Reading the interface between a minibinder and a DUF3846 domain-containing protein

Our starting design is a 74-residue minibinder that lays its second helix across a helix and neighbouring strands of the target, a DUF3846 domain-containing protein.

Target sequence: MIITGVRIDLDNTLCAVKLDNTSDSQRAAGIRDQVESAQPYALRFADGIEVWIDDEGPYRSERNHLLAAMVRKAYPEWSEPIHGRGLFLGVDPTDGTPTSLTTEQQIAVVTAWREASVEPTPVAVTAH

Starting design: MYKFYFEDEELQELYDQAAEAVLARYGNNELLYDAYMEVLYMHYQYFQENGTDTPEQREDALQDARDALAYLRR

Folding the sequences together gives this model.
Amino acid sequence: MIITGVRIDLDNTLCAVKLDNTSDSQRAAGIRDQVESAQPYALRFADGIEVWIDDEGPYRSERNHLLAAMVRKAYPEWSEPIHGRGLFLGVDPTDGTPTSLTTEQQIAVVTAWREASVEPTPVAVTAH
Amino acid sequence: MYKFYFEDEELQELYDQAAEAVLARYGNNELLYDAYMEVLYMHYQYFQENGTDTPEQREDALQDARDALAYLRR
Repeated sequence: MIITGVRIDLDNTLCAVKLDNTSDSQRAAGIRDQVESAQPYALRFADGIEVWIDDEGPYRSERNHLLAAMVRKAYPEWSEPIHGRGLFLGVDPTDGTPTSLTTEQQIAVVTAWREASVEPTPVAVTAH
Repeated sequence: MYKFYFEDEELQELYDQAAEAVLARYGNNELLYDAYMEVLYMHYQYFQENGTDTPEQREDALQDARDALAYLRR
């Protein structure tokens, strides 16, 4: 059994990923592997979509500015930096179990990714 | 630019049909056209990197293409 997700990497690339869903344990191991975290946690990103990110702490990998921008659009009050890879998965509304992203959900993630990419650098050109 | 190449003729046909369906449905909306083509392309890249040589890999690739095509033709 395979579920499909979308991973946003530090180089701003977007990748399809497939996780072993034969058991809860194998799915959880796949999420840890894809996020590169011993204890990843999920944020609700949109209807039926969650994003798995590395757990907190000042000693994370590099900041993922694009992923943080995507999350802040979903959570305007989000103030914390996000580090490392982000793994987007679907979520079953009845029990919270991670699921495949549907095609529509993958479109939503890609659209958010493209929108954040178009406004990439918070630094750059400020109006005078 | 989104180009797909598979040695497997069935996969090639499905991806050609999916790309054609994206163009037919969203060709007049650049934002949606690009988003749908990116989804198709990221799946294509997954299989170019991981392969379609085993029966399981091939079936996964066929299923992804069929799901995309079914969605585009809804």

Every structure here, and every verdict on whether a change helps, hurts or leaves binding alone, is computed rather than measured.

Along the binder's second helix, Asp34, Tyr36, Glu38 and Val39 meet the target helix between Gln106 and Arg114. Binder Met42 and Tyr46 reach the strands, and His43 hydrogen-bonds to target Gln106. From the binder's third helix, Asp64 pairs with target Lys18, and Tyr71 rests on target Thr103 and Glu104. Each mutant is built from, and compared with, the best design so far, which we call the current lead.

1. Does the binder bind the target better with D34L/D60I? Result: Yes, it is predicted to. Leu34 gives up aspartate's salt bridge to target Arg114 but still lies against it, plausibly suiting the arginine's nonpolar stem. Ile60 grazes target Ile2 and Lys18, where Asp60 had no lasting contact. Either change could be responsible, and both enter the current lead.

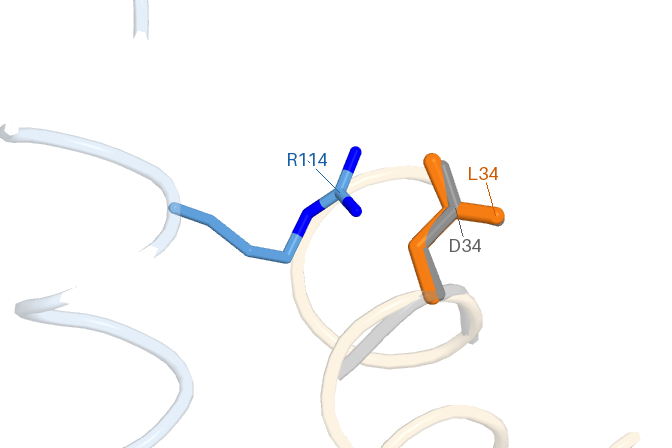
D34L beside target Arg114, with the old side chain gray, the new one orange and the target blue. Only one of the repeated predictions is pictured each time, with dashes for its possible hydrogen bonds; the discussion ignores those that don't recur across predictions.

2. Is H43Q/Y46D likely to strengthen binding? Result: No, it is predicted to weaken it greatly. The mutant cannot be placed reliably on the target. In the lead, His43 hydrogen-bonds to target Gln106 and Tyr46 covers target Ala16 and Lys18; a short, charged aspartate is probably a poor substitute for that ring.

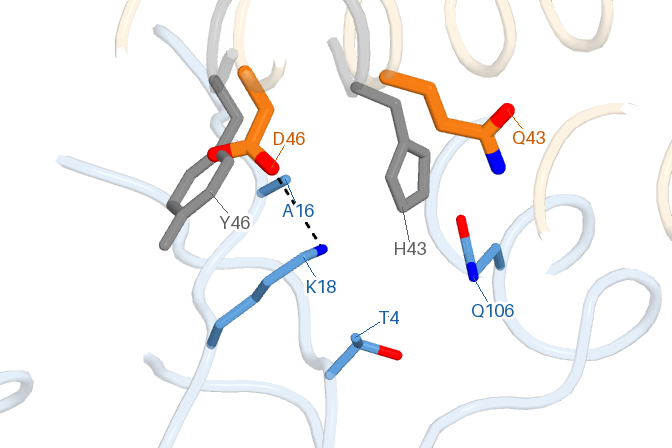
H43Q/Y46D with target Ala16, Lys18 and Gln106.

3. Should H43M/D64Y go into the affinity-maturation round? Result: No; it severely undermines modelled binding. No dependable pose emerges. Methionine is ill suited to histidine's hydrogen bond with target Gln106, and tyrosine cannot form the salt bridge to target Lys18, so either loss may matter.

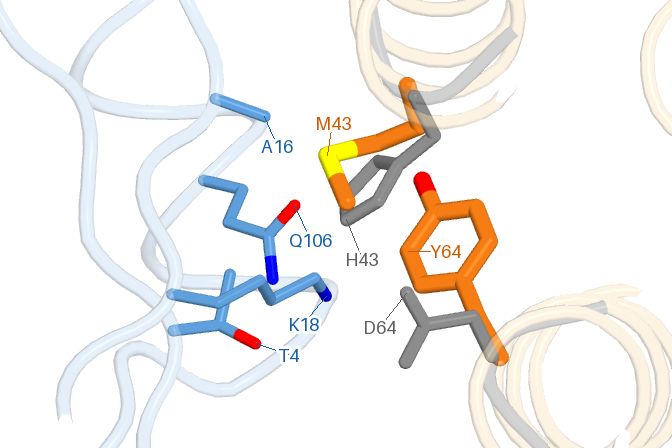
H43M/D64Y laid onto the earlier pose, near target Lys18 and Gln106.

4. Would ordering Y36N give us a better binder than we have now? Result: Yes, a better one is expected. Asn36 touches target Ile107 as tyrosine did, while binder Leu31 gains target Thr111 and Glu115, and binder Ala35 also reaches that threonine. The smaller side chain may let the helices settle closer. This becomes the current lead.

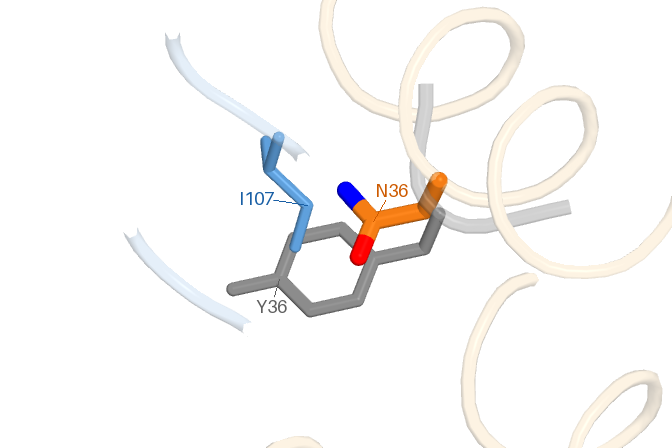
Y36N beside target Ile107.

5. Suppose we are considering M42I: does it bind better or worse than the current lead? Result: Neither; predicted binding is about the same. Ile42 keeps target Leu14 and Ala16 and trades Val6 and Gln106 for Cys15, while binder Glu38 leaves target Leu14. One hydrophobic side chain apparently serves as well as the other, and the lead stays.

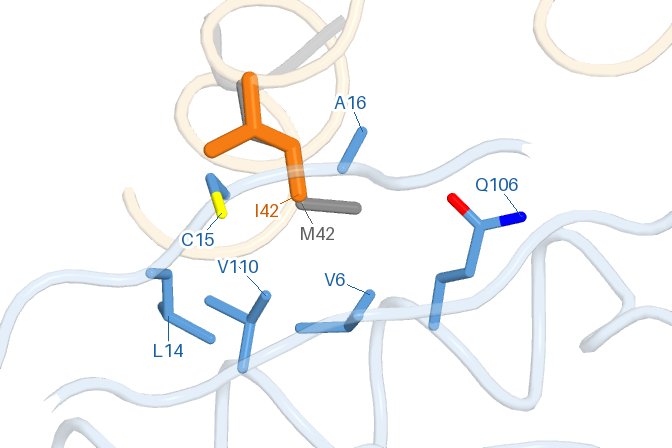
M42I among target Val6, Leu14, Cys15, Ala16 and Gln106.

6. Is N36A/M42I/Y71F predicted to be the better binder here? Result: Yes, predicted better. Ala36 keeps target Ile107, Phe71 keeps target Thr103, Glu104 and Ile107, and Ile42 shifts as before. Binder Tyr26, Ala35 and His43 gain target Ile107, Val110 and Ala16, respectively. Since M42I alone was neutral, shedding polar groups around target Ile107 is a plausible explanation. All three changes carry forward.

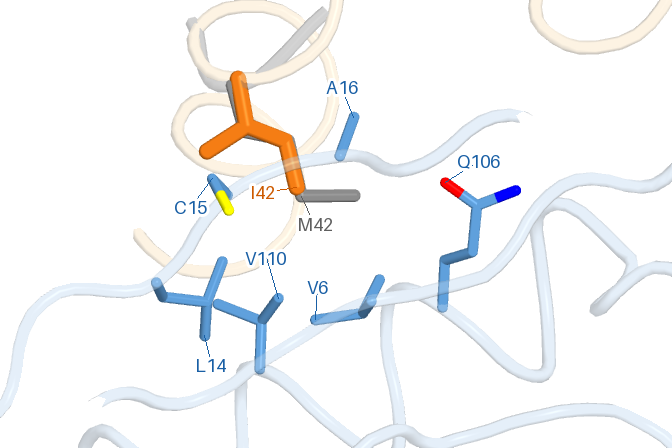
M42I with target Leu14, Cys15, Ala16 and Val110.

7. Does the binder bind better with Y26L/L31Q/D64N? Result: No, computed binding is worse. Leu26 lets go of target Ile107, Gln31 loses target Thr111 and Glu115 and only brushes Arg114, and uncharged Asn64 forfeits the salt bridge to target Lys18. A new hydrogen bond from binder His43 to that lysine apparently cannot compensate.

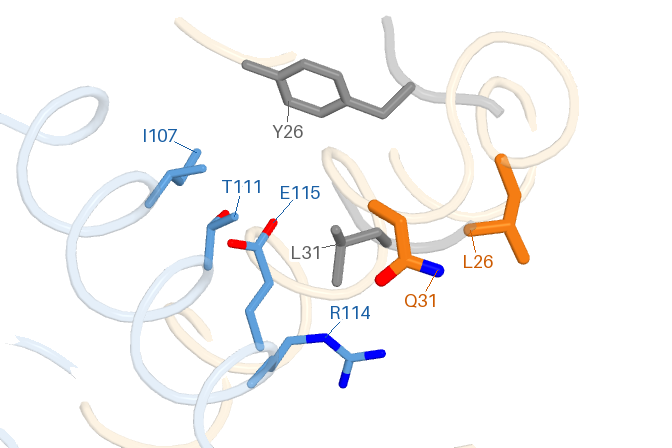
Y26L/L31Q with target Ile107, Thr111, Arg114 and Glu115.

8. Is Y2Q/I60Q likely to strengthen binding? Result: No, it is predicted to be neutral. Binder position 2, in a loop, loses a glancing contact with target Arg114, while Gln60 sits more fully against target Lys18. Both positions look peripheral, and neither change is kept.

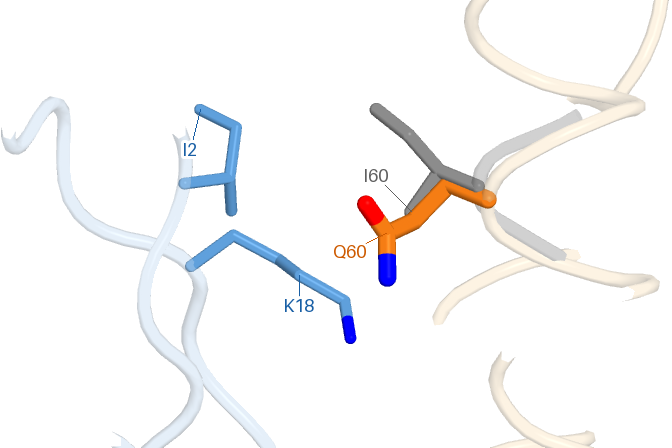
I60Q near target Ile2 and Lys18.

9. Should E38V/I42Y/Y46W go into the maturation round? Result: No; it seems to undermine predicted binding. Val38 loses target Trp113, Tyr42 reaches target Val6 and hydrogen-bonds to Gln106, and Trp46 keeps tyrosine's partners. Despite added packing on target Lys18, binder Leu34, Val39 and His43 lose target Arg114, Val110 and Ala16, respectively. The larger rings may be displacing the helix.

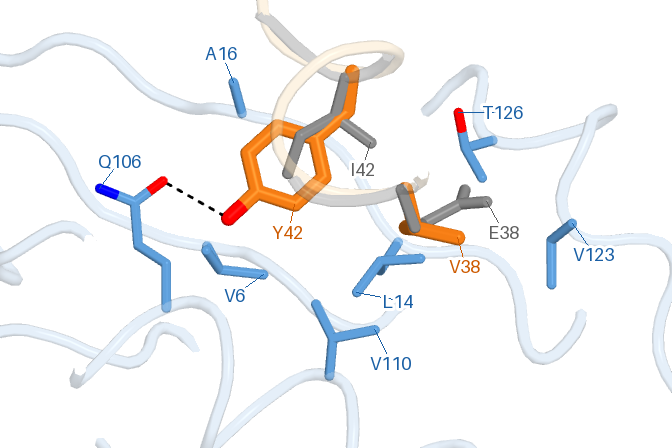
E38V/I42Y with target Val6, Leu14, Ala16, Gln106 and Val110.

10. Would ordering I42V give us a better binder? Result: No, an equivalent one is expected. Valine meets the same target residues, Leu14, Cys15 and Ala16, so isoleucine's extra carbon seems dispensable. The lead keeps Ile42.

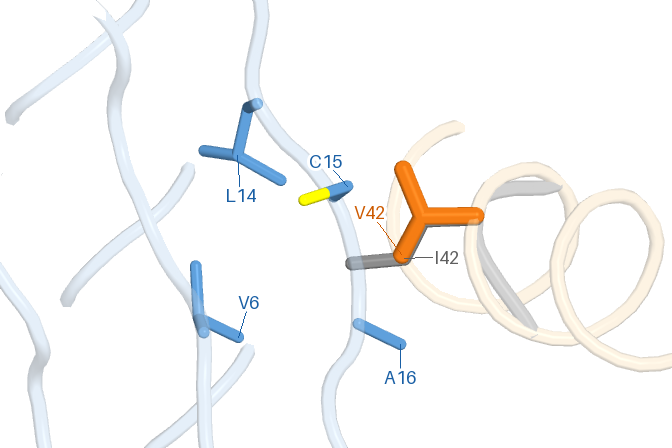
I42V against target Val6, Leu14, Cys15 and Ala16.

11. Does A35F/A36E/L72V bind better or worse than the current lead? Result: Far worse; predicted binding drops, and no pose is trustworthy. In the lead, Ala35 faces target Val110 and Thr111, and Ala36 faces target Ile107, which binder Leu72 only skims. A ring and a charge probably fit badly in that close seam.

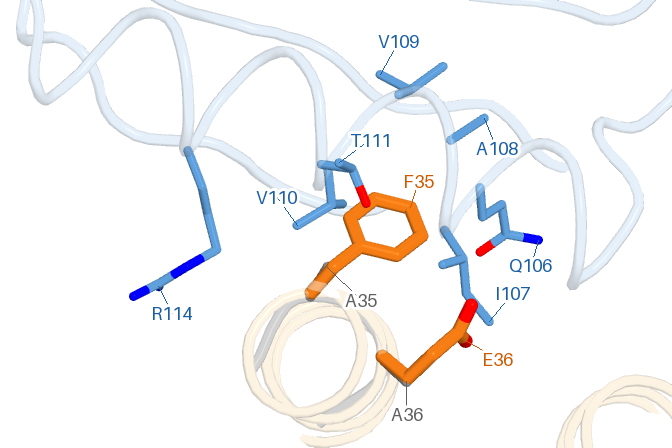
A35F/A36E laid onto the earlier pose, facing target Ile107, Val110 and Thr111.

12. Is I60G/F71S predicted to be the better binder? Result: No, predicted comparable. Gly60 drops already faint contacts, and Ser71 retains only target Thr103. Binder Arg25 gains a salt bridge to target Glu104, and binder Leu72 settles on target Thr103, perhaps offsetting the missing ring. The lead is unchanged.

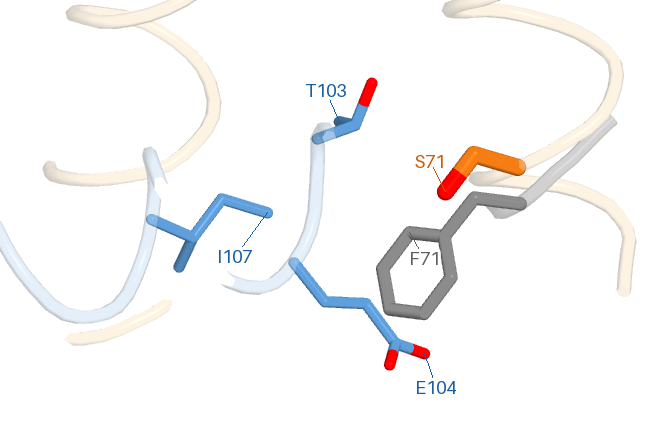
F71S with target Thr103, Glu104 and Ile107.

13. Does the binder bind better with Y2R/F47Q? Result: No, modelled binding is about the same. Binder Tyr2 and Phe47 merely graze target Arg114 and Lys18, respectively, and their replacements make no lasting contact. There was apparently little to lose, and neither change is kept.

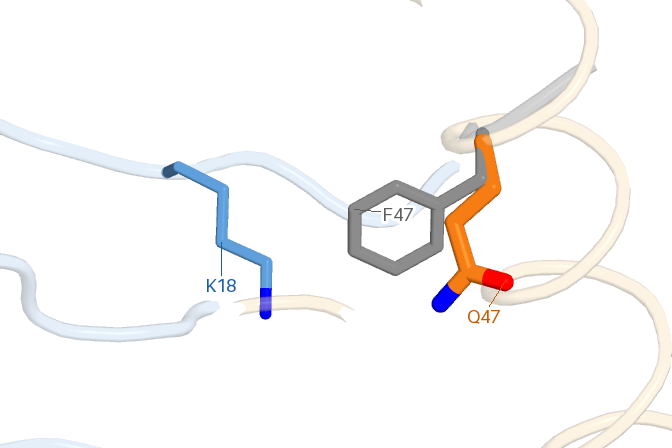
F47Q near target Lys18.

14. Is A35K likely to strengthen binding? Result: No, it is predicted to weaken it sharply. This change alone leaves the binder without a reliable placement. Alanine's methyl group tucks against target Val110 and Thr111, where a long, charged lysine probably has no room.

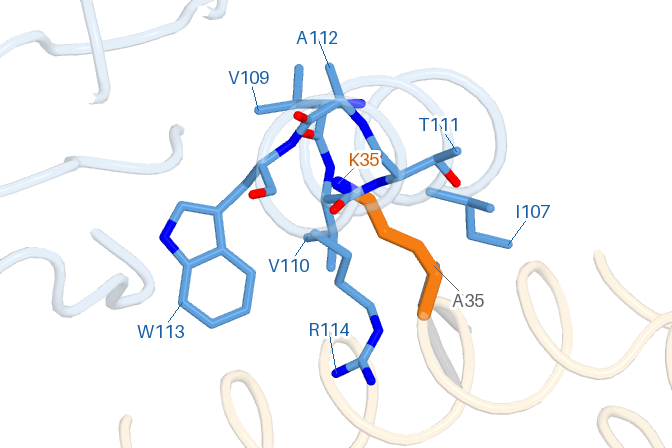
A35K laid onto the earlier pose, beside target Val110, Thr111 and Arg114.

15. Should L31A/E38A/I42Q go into the maturation round? Result: No; computed binding falls steeply. Ala31 loses its hold on the target, Ala38 only brushes target Val110, and polar Gln42 retains just target Leu14. Binder Tyr46 and Phe71 also lose some packing. This widespread thinning likely outweighs new contacts with target Lys18.

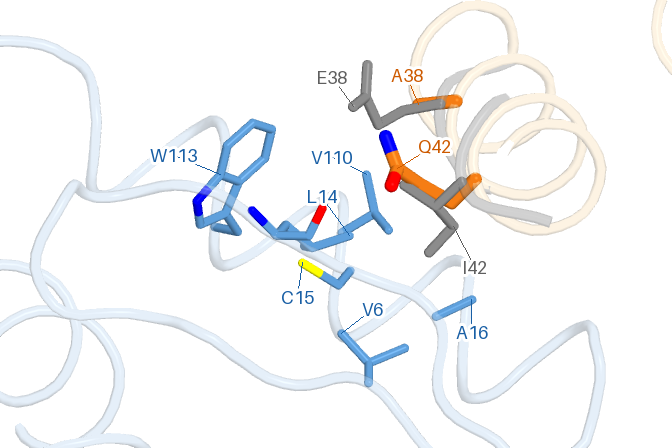
E38A/I42Q with target Leu14, Cys15, Ala16, Val110 and Trp113.

16. Would ordering L31F/L34Y/L72W give us a better binder? Result: No, a worse one is expected. Phe31 keeps leucine's partners and Trp72 rests on target Thr103 and Ile107, but Tyr34 scarcely meets target Arg114, and binder Ala35 loses target Val110 and Thr111. The added bulk may prop the helices apart.

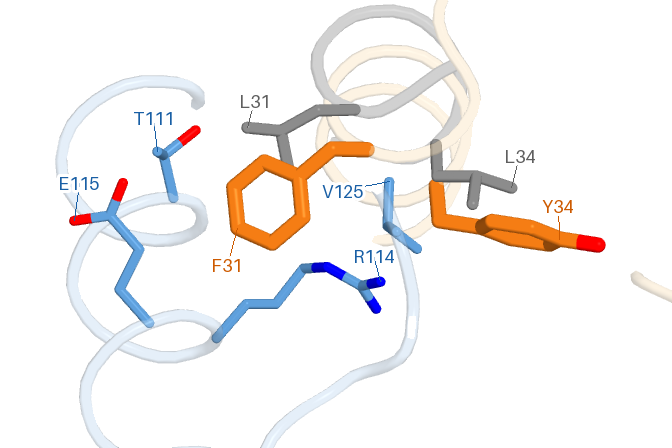
L31F/L34Y with target Thr111, Arg114 and Glu115.

17. Suppose we are weighing E38Q/A68S/L72K: does it bind better or worse? Result: Worse; predicted binding drops. Gln38 exchanges packing on target Trp113 for a hydrogen bond to Arg114, Ser68 still grazes target Thr103, and Lys72 makes no stable contact. Binder Leu31 loses target Arg114 and Glu115, and binder Phe71 loses target Glu104. New polar contacts from binder Arg25 and His43 seem not to repay the lost packing.

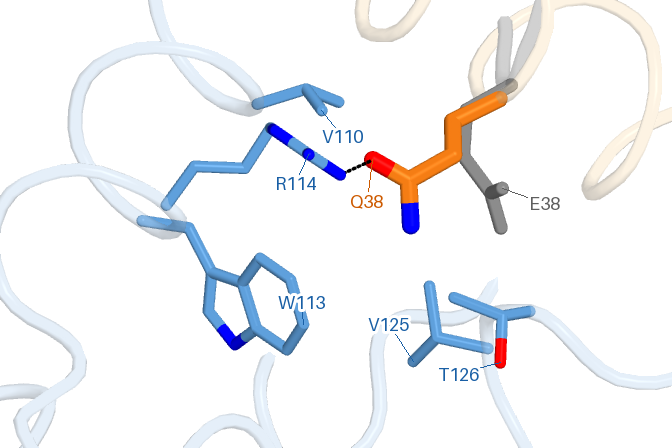
E38Q with target Val110, Trp113 and Arg114.

18. Is L31Y/D64F/L72Q predicted to be the better binder? Result: No, predicted worse. Tyr31 and Phe64 both disengage, sacrificing leucine's packing and the salt bridge to target Lys18, while Gln72 stays marginal. Binder Tyr26 also leaves target Ile107. Fresh contacts around target Ile2 and Lys18 appear insufficient.

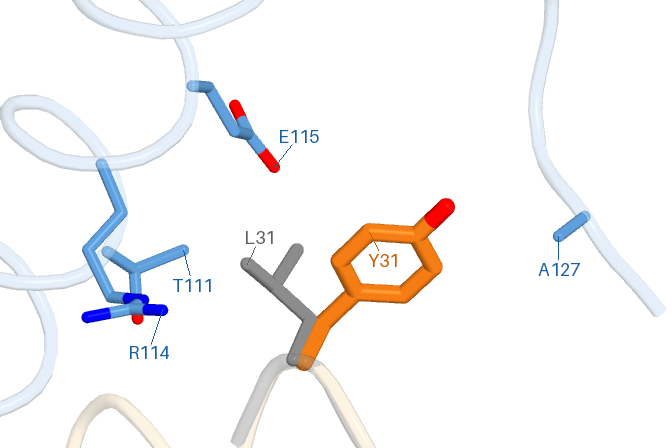
L31Y with target Thr111, Arg114 and Glu115.

19. Does the binder bind better with V39W/F71R? Result: No, it is predicted to be far worse, with no credible pose. Binder Val39 nestles among target Gln106, Ile107 and Val110, where tryptophan is probably too large. Arg71 would also bring charge near target Ile107, so we cannot assign the blame.

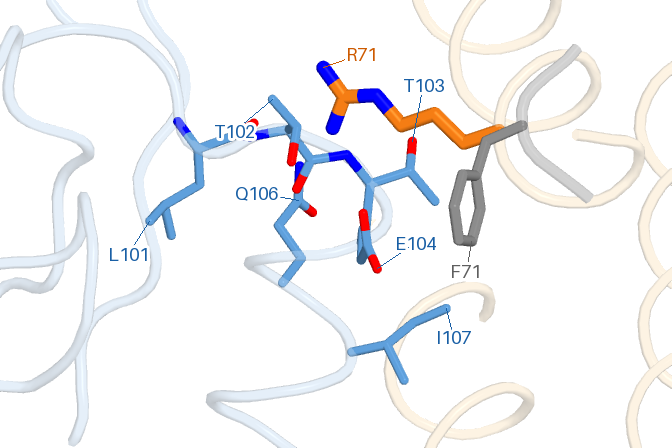
F71R laid onto the earlier pose, near target Thr103, Glu104 and Ile107.

The best design overall is mutant 6, carrying D34L/Y36A/M42I/D60I/Y71F relative to the start. It is predicted to bind far better than the starting design, and its interface is modelled with confidence.

Final design: MYKFYFEDEELQELYDQAAEAVLARYGNNELLYLAAMEVLYIHYQYFQENGTDTPEQREIALQDARDALAFLRR

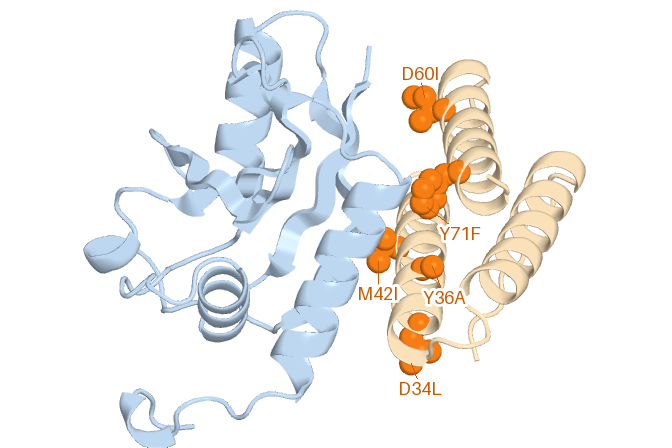
The final complex, with the target pale blue, the binder pale orange and side chains that differ from the start as orange spheres.

So what does this target want? The predictions favor a binder helix lying close against target Ile107, Val110 and Thr111, with small side chains in the seam: Ala35, Ala36 and Val39. The evidence is cleanest at binder position 35, where lysine alone is very damaging, and position 36, where replacing tyrosine with asparagine alone helps. Over the target's strands, binder position 42 suits a moderate hydrophobic side chain, whether methionine, isoleucine or valine.

Around that core, the predictions favor keeping binder Leu31 and Leu34 by target Arg114, Glu38 by target Trp113, Tyr26 by target Ile107, His43 bonded to target Gln106, and Tyr46 and Asp64 at target Lys18. These preferences are less certain because they come from combined changes. Binder positions 2, 47 and 60 appear tolerant, and Phe71 fits without being indispensable. Avoid bulk or charge in the seam, and avoid trading established packing for scattered polar contacts.